# Minibinder variants against bacterial mannose-6-phosphate isomerase

The target was bacterial mannose-6-phosphate isomerase.

Target sequence: MTHPINIDEKFSKFSEHWRPKIVAQLNGQDFKLAKIKGEYPFHAHQGEDEMFFCWKGEFILDFEAGESVPVKAGECIVVPKGIRHRPRADEECHIFLIEPQGVKNNGDAVVDAVYDAPMGEWV

Starting binder sequence: SREAEIRRLRKDIGEAQEDIADFEAKMAGSPGGRPSKSDRQYYAMLIMALNDLERRLAAVLAQ

The predicted pose of the binder on its target:
């Protein structure tokens, strides 16, 4: 039976920063929640685009080319595959991450080295 | 400015230290006193992040 997911309730169940938690999966995509504060290292996804959606607060997305893009609550941004980026937030920010889940098919699926990548934890 | 960068790095270091302390307390409460593999991997990430911030601060201070 399908039931609604209360996003704020799910956020209340963890306190770690930079440790995404899966709340739903559809069409091969993970829908993850993350709390972020401070600065994450520059990183790129080799084979997939990633959406950041700001739920509460605000964060800045730095690109290695030098641009910095603020993302406020209610806004989203898609980072194309291969683009090196670094999220950062001065105060704790609640975000969604939407990205393909890791898939092993005949053992040749590539699992991204980013610690917030597929096969992550549920909440 | 250099001074503003130092203040930002010191703030971020303090926050990383708090995150580490909070997670150490959480791991101490793990079933059987043993954190999971996922918890140990996350902890290693927290330590690496703190070390990176400390290296960056040292570099700025050495200039």
């Amino acid at each position: 039976m399908t039931h609604p997911i209360n996003i704020d309730e799910k956020f209340s169940k963890f306190s770690e920063h930079w440790r995404p938690k899966i709340v739903a999966q559809l069409n091969g995509q993970d829908f993850k929640l993350a709390k972020i504060k401070g600065e994450y290292p520059f990183h790129a996804h080799q084979g997939e685009d990633e959406m950041f959606f700001c739920w509460k607060g605000e964060f800045i997305l730095d690109f290695e080319a030098g641009e910095s893009v603020p993302v406020k609550a209610g806004e989203c941004i898609v980072v194309p595959k291969g683009i090196r980026h670094r999220p950062r937030a001065d105060e704790e920010c609640h975000i969604f991450l939407i990205e393909p889940q890791g898939v092993k098919n005949n053992g040749d699926a590539v699992v991204d080295a980013v610690y917030d990548a597929p096969m992550g934890e549920w909440v | 400015s250099r001074e503003a960068e130092i203040r930002r790095l010191r703030k971020d270091i303090g926050e990383a230290q708090e995150d580490i302390a909070d997670f150490e307390a959480k791991m101490a409460g793990s079933p059987g006193g043993r954190p999971s593999k996922s918890d140990r991997q996350y902890y290693a990430m927290l330590i690496m992040a703190l070390n990176d911030l400390e290296r960056r601060l040292a570099a700025v201070l050495a200039q």

All structures and binding effects described here were predicted by computation, and none was measured.

## Polar and aromatic contacts of the two helices

The first variant placed E15Y in helix 1 of the starting binder, where E15 lay against target K37 and formed a salt bridge with it. Predicted affinity decreased, so the starting design remained the template, the best design so far and the basis for the next edit. The variant could not be placed reliably on the target. Losing the charge pair may have cost more than a tyrosine could repay in this sequence background.

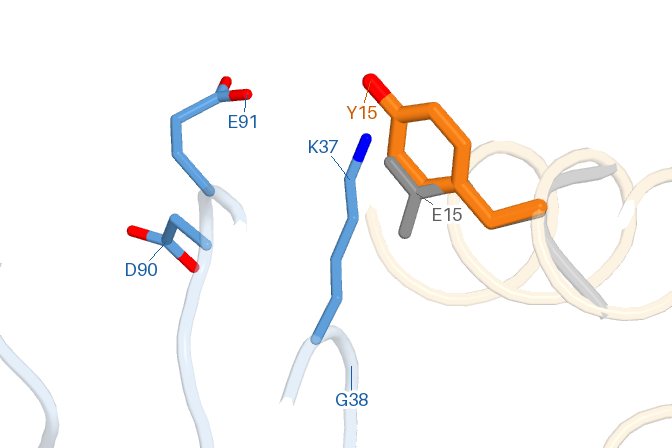
Binder E15Y overlaid on the template's pose, with the old side chain in gray, the new one in orange and target K37, G38, D90 and E91 in blue. Each close-up shows one of several predicted models, with close polar atoms joined by dashes; a bond that most other predictions lack is treated as absent in the text.

In helix 2, Y42Q replaced a tyrosine that rested on target E16 and R19 and hydrogen-bonded to the backbone of target H17. The edit lowered predicted affinity and left the binding mode uncertain. Glutamine can form hydrogen bonds, but it probably could not reproduce the reach and broad packing surface of the ring.

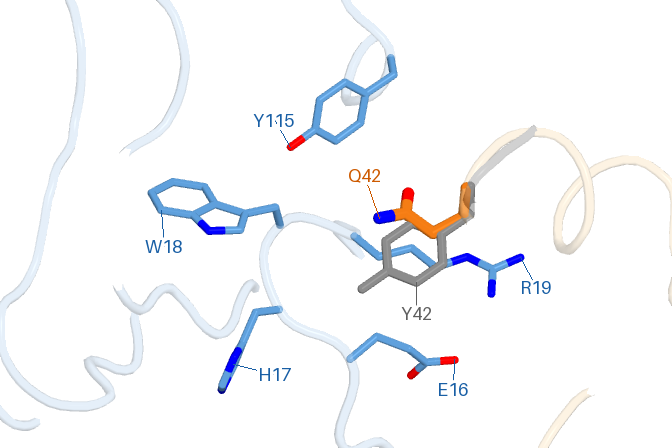
Binder Y42Q superimposed on the template's pose, beside target E16, H17, W18, R19 and Y115.

M45T/R56E changed two helix 2 residues together. Binder M45 touched target Y115, while binder R56 formed a salt bridge with target E39 and lay near the similarly charged target R86. Predicted affinity fell, and no dependable pose emerged. Reduced packing, the lost salt bridge or threonine's weaker preference for helices could each have contributed.

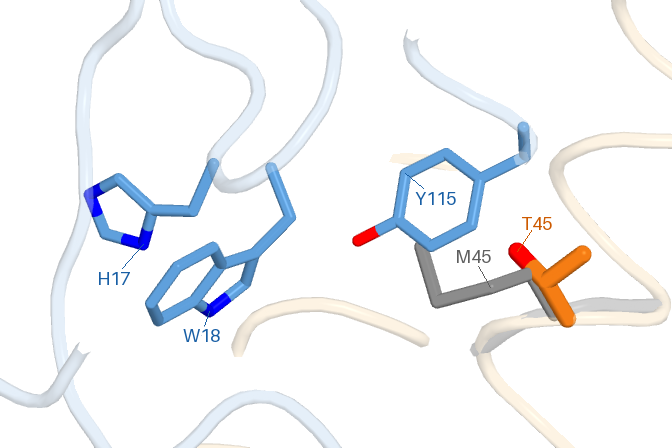
The M45T edit of the binder, laid onto the template's pose near target H17, W18 and Y115.

## Helix 2 and the target loop around Y40

A49M lengthened a helix 2 side chain that had no persistent contact with the target. Predicted affinity increased, and this variant became the template. The new methionine packed against target W18, Y40 and P41, although binder M45 lost its contact with target Y115. A long, flexible, nonpolar side chain suits aromatic and proline rings, and it probably covered a surface that alanine was too short to reach.

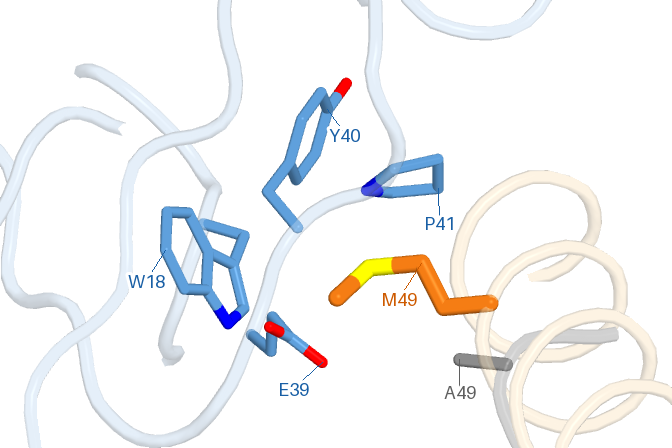
Binder A49M with target W18, E39, Y40 and P41.

On the new template, R56M exchanged the arginine that paired with target E39, close to target R86, for an uncharged residue. A large decrease in predicted affinity followed, and the complex could not be modelled with confidence. The attraction to the glutamate apparently mattered more than any repulsion between the arginines, and a long side chain alone was no substitute.

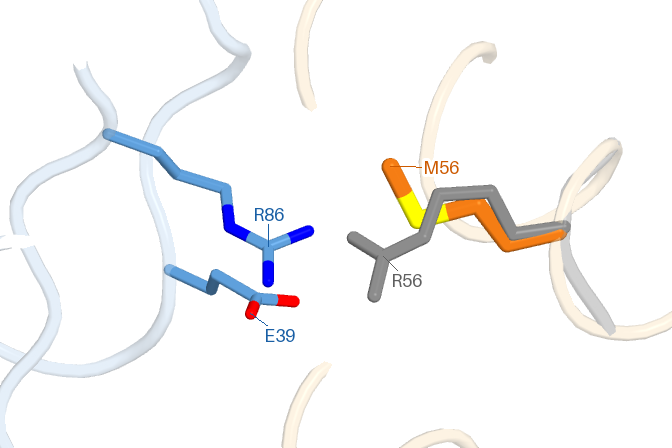
Binder R56M overlaid on the template's pose, with target E39 and R86.

## The start of helix 2

S38D altered a binder serine that hydrogen-bonded to target R19 and E121. Predicted affinity decreased. The aspartate lost those bonds and sat against target E121, bringing like charges together. Contacts also disappeared in helix 1, between binder K11, E15 and D19 and target D90, K37 and H17, respectively, which suggests that local repulsion shifted the binder as a whole.

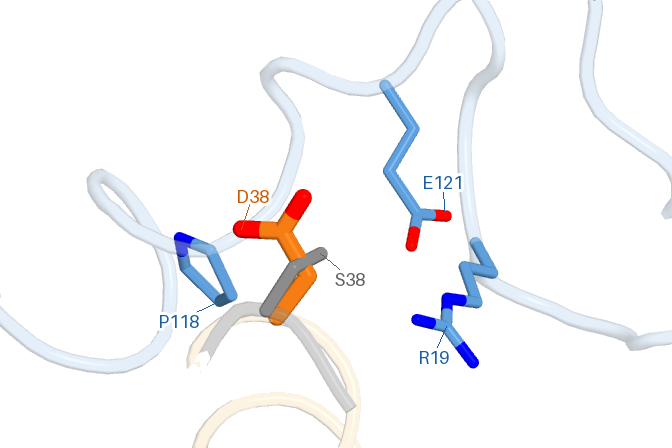
Binder S38D with target R19, P118 and E121.

One helical turn along, Q41D replaced a glutamine that only grazed target P118. Predicted affinity was essentially unchanged, and the edit was not kept. The aspartate made no lasting contact, so little seems to have been lost or gained.

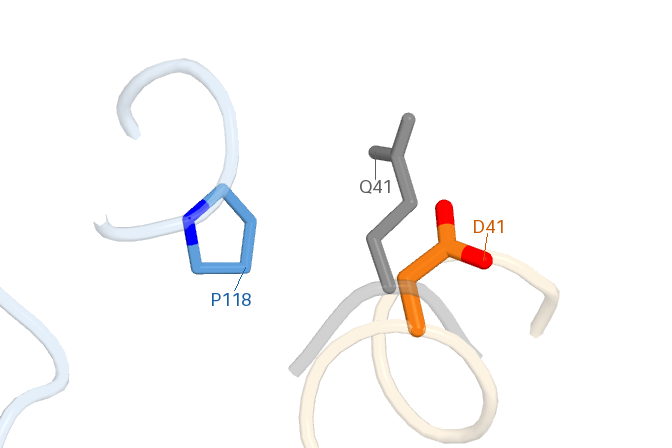
Binder Q41D beside target P118.

## Helix 1 opposite target E39 and E16

D12M replaced a helix 1 aspartate that lay against target G38, near the negative charge of target E39. The edit raised predicted affinity and joined A49M in the template. Methionine kept the contact with target G38 and also packed on target E39. The likely benefit was relief of charge repulsion, together with added packing, since even a glutamate offers nonpolar carbons along its side chain.

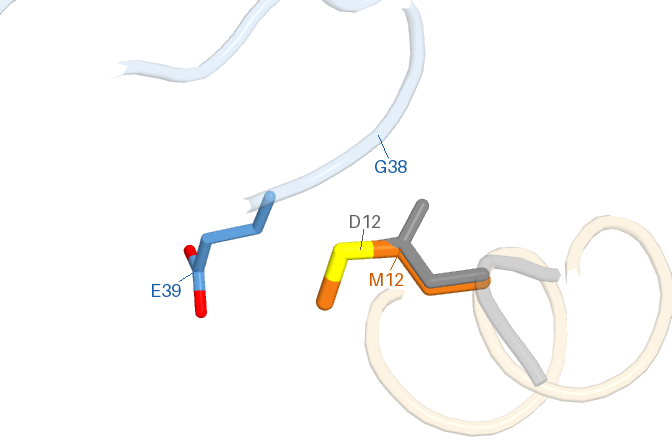
Binder D12M with target G38 and E39.

Farther along helix 1, F23T put a small polar residue in place of a ring that leaned on target E16. Predicted affinity stayed about level, and the template retained F23. Threonine made no stable contact, and binder D19 lost its hydrogen bond to target H17. Binder K11 came near the positive target K37, while binder Q41 gained a hydrogen bond to the backbone of target A117 and binder A44 met target Y115. These changes may have offset one another.

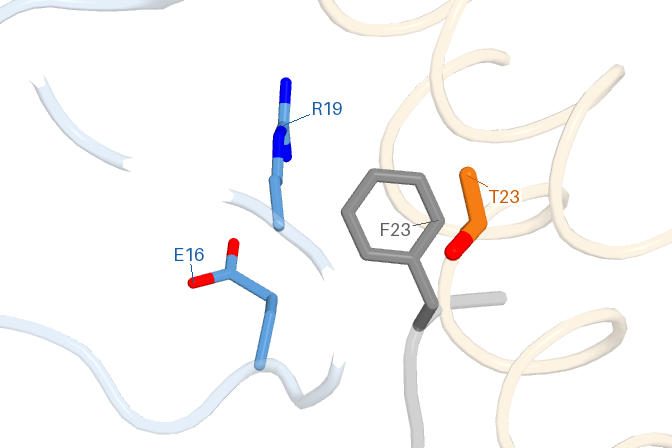
Binder F23T with target E16 and R19.

## The target-facing side of helix 2

Y42F/R56G removed both the hydroxyl of binder Y42 and the side chain of binder R56. The tyrosine had touched target E16, R19 and M119 and bonded to the backbone of target H17, and the arginine had paired with target E39. Together, the edits reduced predicted affinity. Phenylalanine still rested on target E16 and R19 but lacked the other contacts, and glycine made no steady contact. The missing polar interactions probably mattered, as might glycine's tendency to destabilize helices, but the share of each edit was unresolved.

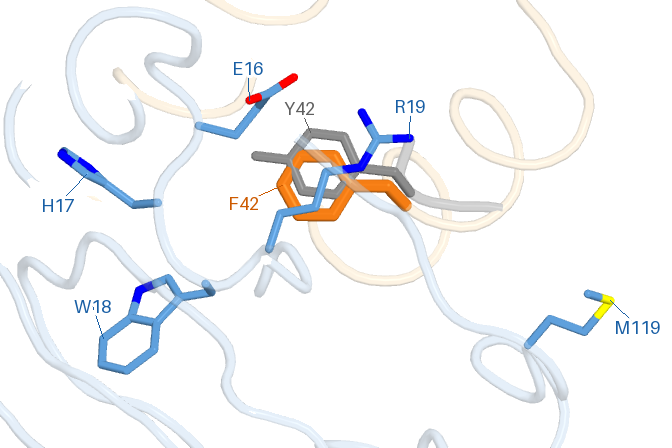
The Y42F edit of the binder, with target E16, H17, W18, R19 and M119.

M48D introduced a charge where the binder's methionine lay against target V114. There was no appreciable change in predicted affinity, and the template stood. Aspartate only brushed that valine, and binder M49 lost contact with target Y40. However, binder S38 and Y42 gained packing on target P118, as did binder M45 on target A117, which may have compensated.

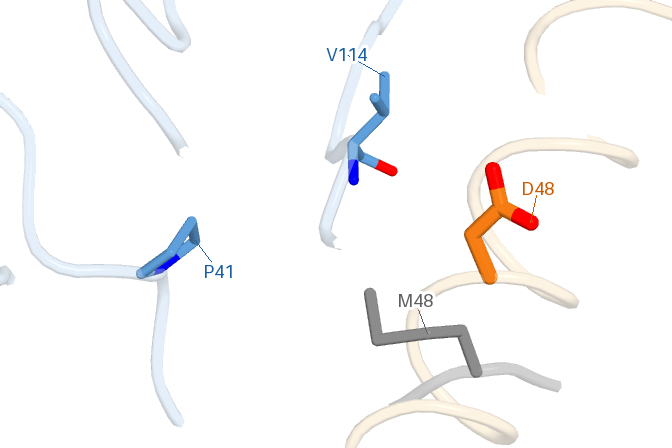
Binder M48D with target P41 and V114.

## Both helices around target K37 to P41 and D90

E15Y/D22Q combined two helix 1 edits. In the template, binder E15 formed a salt bridge with target K37, whereas binder D22 had no regular partner on the target. Predicted affinity increased greatly, and both edits were carried forward. Binder Y15 lay across target K37 and G38 and hydrogen-bonded to the backbone of target D90. Binder A44 and D52 gained contacts with target Y115 and P41, respectively, while binder F23 left target E16 and binder D39 was no longer near the negative target E121.

A tyrosine can cover the nonpolar stem of a lysine while bonding through its hydroxyl, which plausibly helped. Yet E15Y alone had lowered predicted affinity in the starting design. The difference could have come from D22Q, from the earlier D12M and A49M, or from their combination, so neither new edit could be credited alone.

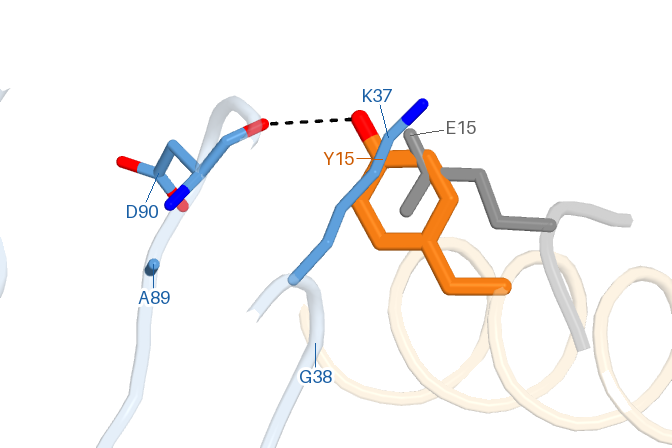
The E15Y edit of the binder, with target K37, G38, A89 and D90.

In helix 2, D52Y enlarged a residue that touched target P41. Predicted affinity remained about the same, and the edit was not adopted. The tyrosine packed against target E39 and P41 and hydrogen-bonded to target E39 and R86, and binder M48 reached target Y40. The added contacts did not explain the neutral result, though hydrogen bonds to exposed charged groups often just replace bonds to water.

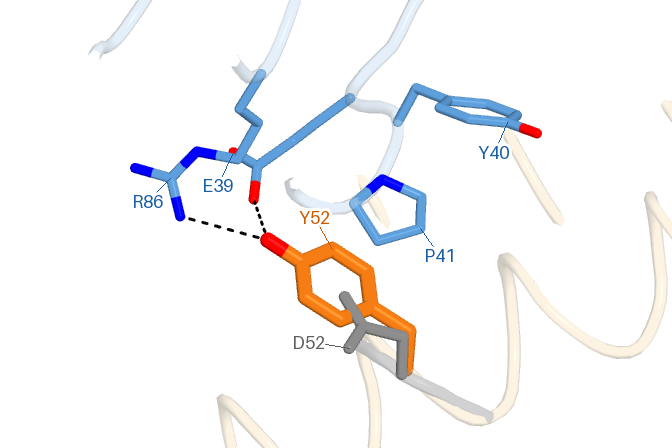
Binder D52Y with target E39, Y40, P41 and R86.

K11T shortened a helix 1 lysine that made only marginal contact with target D90 in this template. Predicted affinity dropped sharply, and the variant had no well-defined pose. So light a contact did not account for the size of the effect. Longer-range attraction to the aspartate may have been lost, or the β-branched threonine may have disturbed the helix.

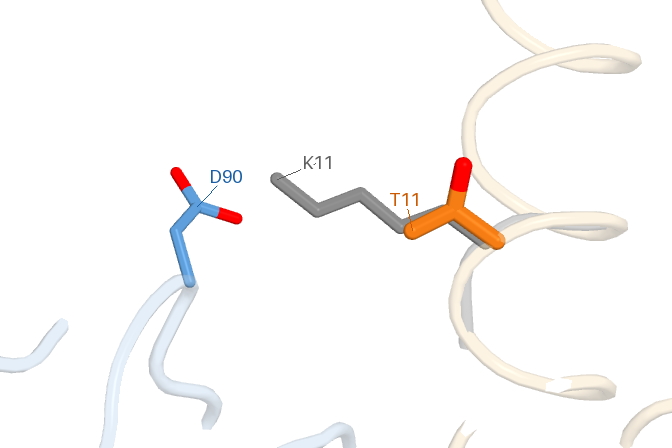
Binder K11T superimposed on the template's pose, beside target D90.

## The middle of helix 2

Y42G removed the binder side chain that lay on target E16 and R19 and bonded to the backbone of target H17. The result was a decrease in predicted affinity. Glycine did not engage the target, and binder Q41 lost a hydrogen bond to the backbone of target D116. Binder D39 again approached the like charge of target E121. New packing of binder F23 on target R19 and binder M49 on target P41 apparently could not make up for the missing tyrosine.

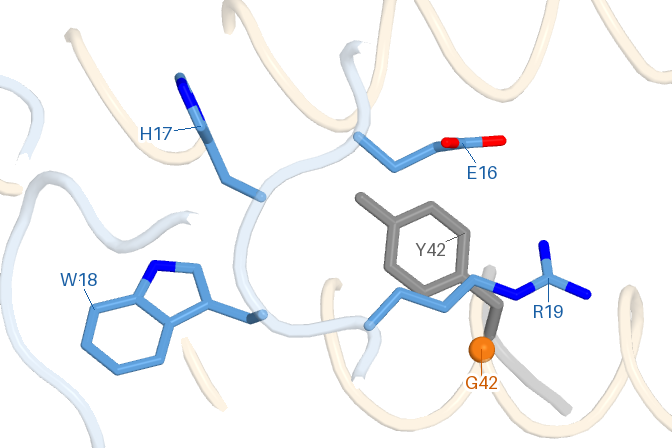
Binder Y42G with target E16, H17, W18 and R19.

A44L/M48L placed leucines on successive turns of helix 2, where binder A44 touched target Y115 and binder M48 touched target P41. Predicted affinity decreased steeply, with no reliable placement of the binder. Leucine may have been too bulky at position 44, or its branched shape may have fitted poorly at 48. The earlier tolerance of M48D pointed toward position 44, but that variant involved a different residue and template.

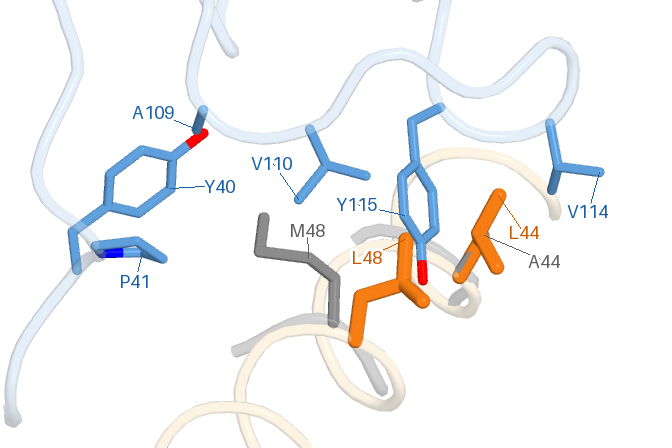
Binder A44L/M48L overlaid on the template's pose, with target Y40, P41, A109, V110, V114 and Y115.

## The whole interface

The best design of the series was D12M/E15Y/D22Q/A49M. Its predicted affinity was far higher than that of the starting design, and its interface was modelled with confidence.

Final binder sequence: SREAEIRRLRKMIGYAQEDIAQFEAKMAGSPGGRPSKSDRQYYAMLIMMLNDLERRLAAVLAQ

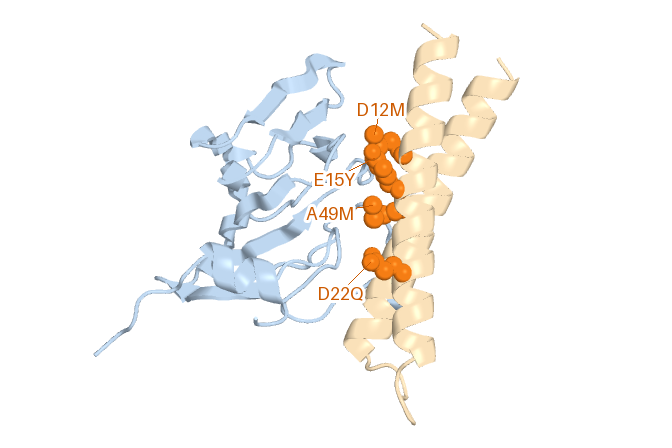
The final complex, with the target in pale blue, the binder in pale orange and the side chains that differ from the start as orange spheres.

The predictions favored a binder that combined nonpolar packing with well-placed polar groups. Methionine suited binder position 49, against target W18 and Y40, and position 12, against target G38 and E39. Tyrosine at binder position 15, spanning target K37 and the backbone of target D90, was favored only alongside binder Q22 and both of those methionines.

The predictions also favored keeping tyrosine at binder position 42 for the target loop from E16 to R19, arginine at 56 for target E39, serine at 38 for target R19 and E121, and lysine at 11. Binder positions 23, 41, 48 and 52 each tolerated the single edit tried there, without benefit. They disfavored acidic side chains at binder positions 12 and 38, next to target glutamates, as well as loss of the ring at 42, loss of the positive charge at 56, threonine at 11, and paired leucines at 44 and 48.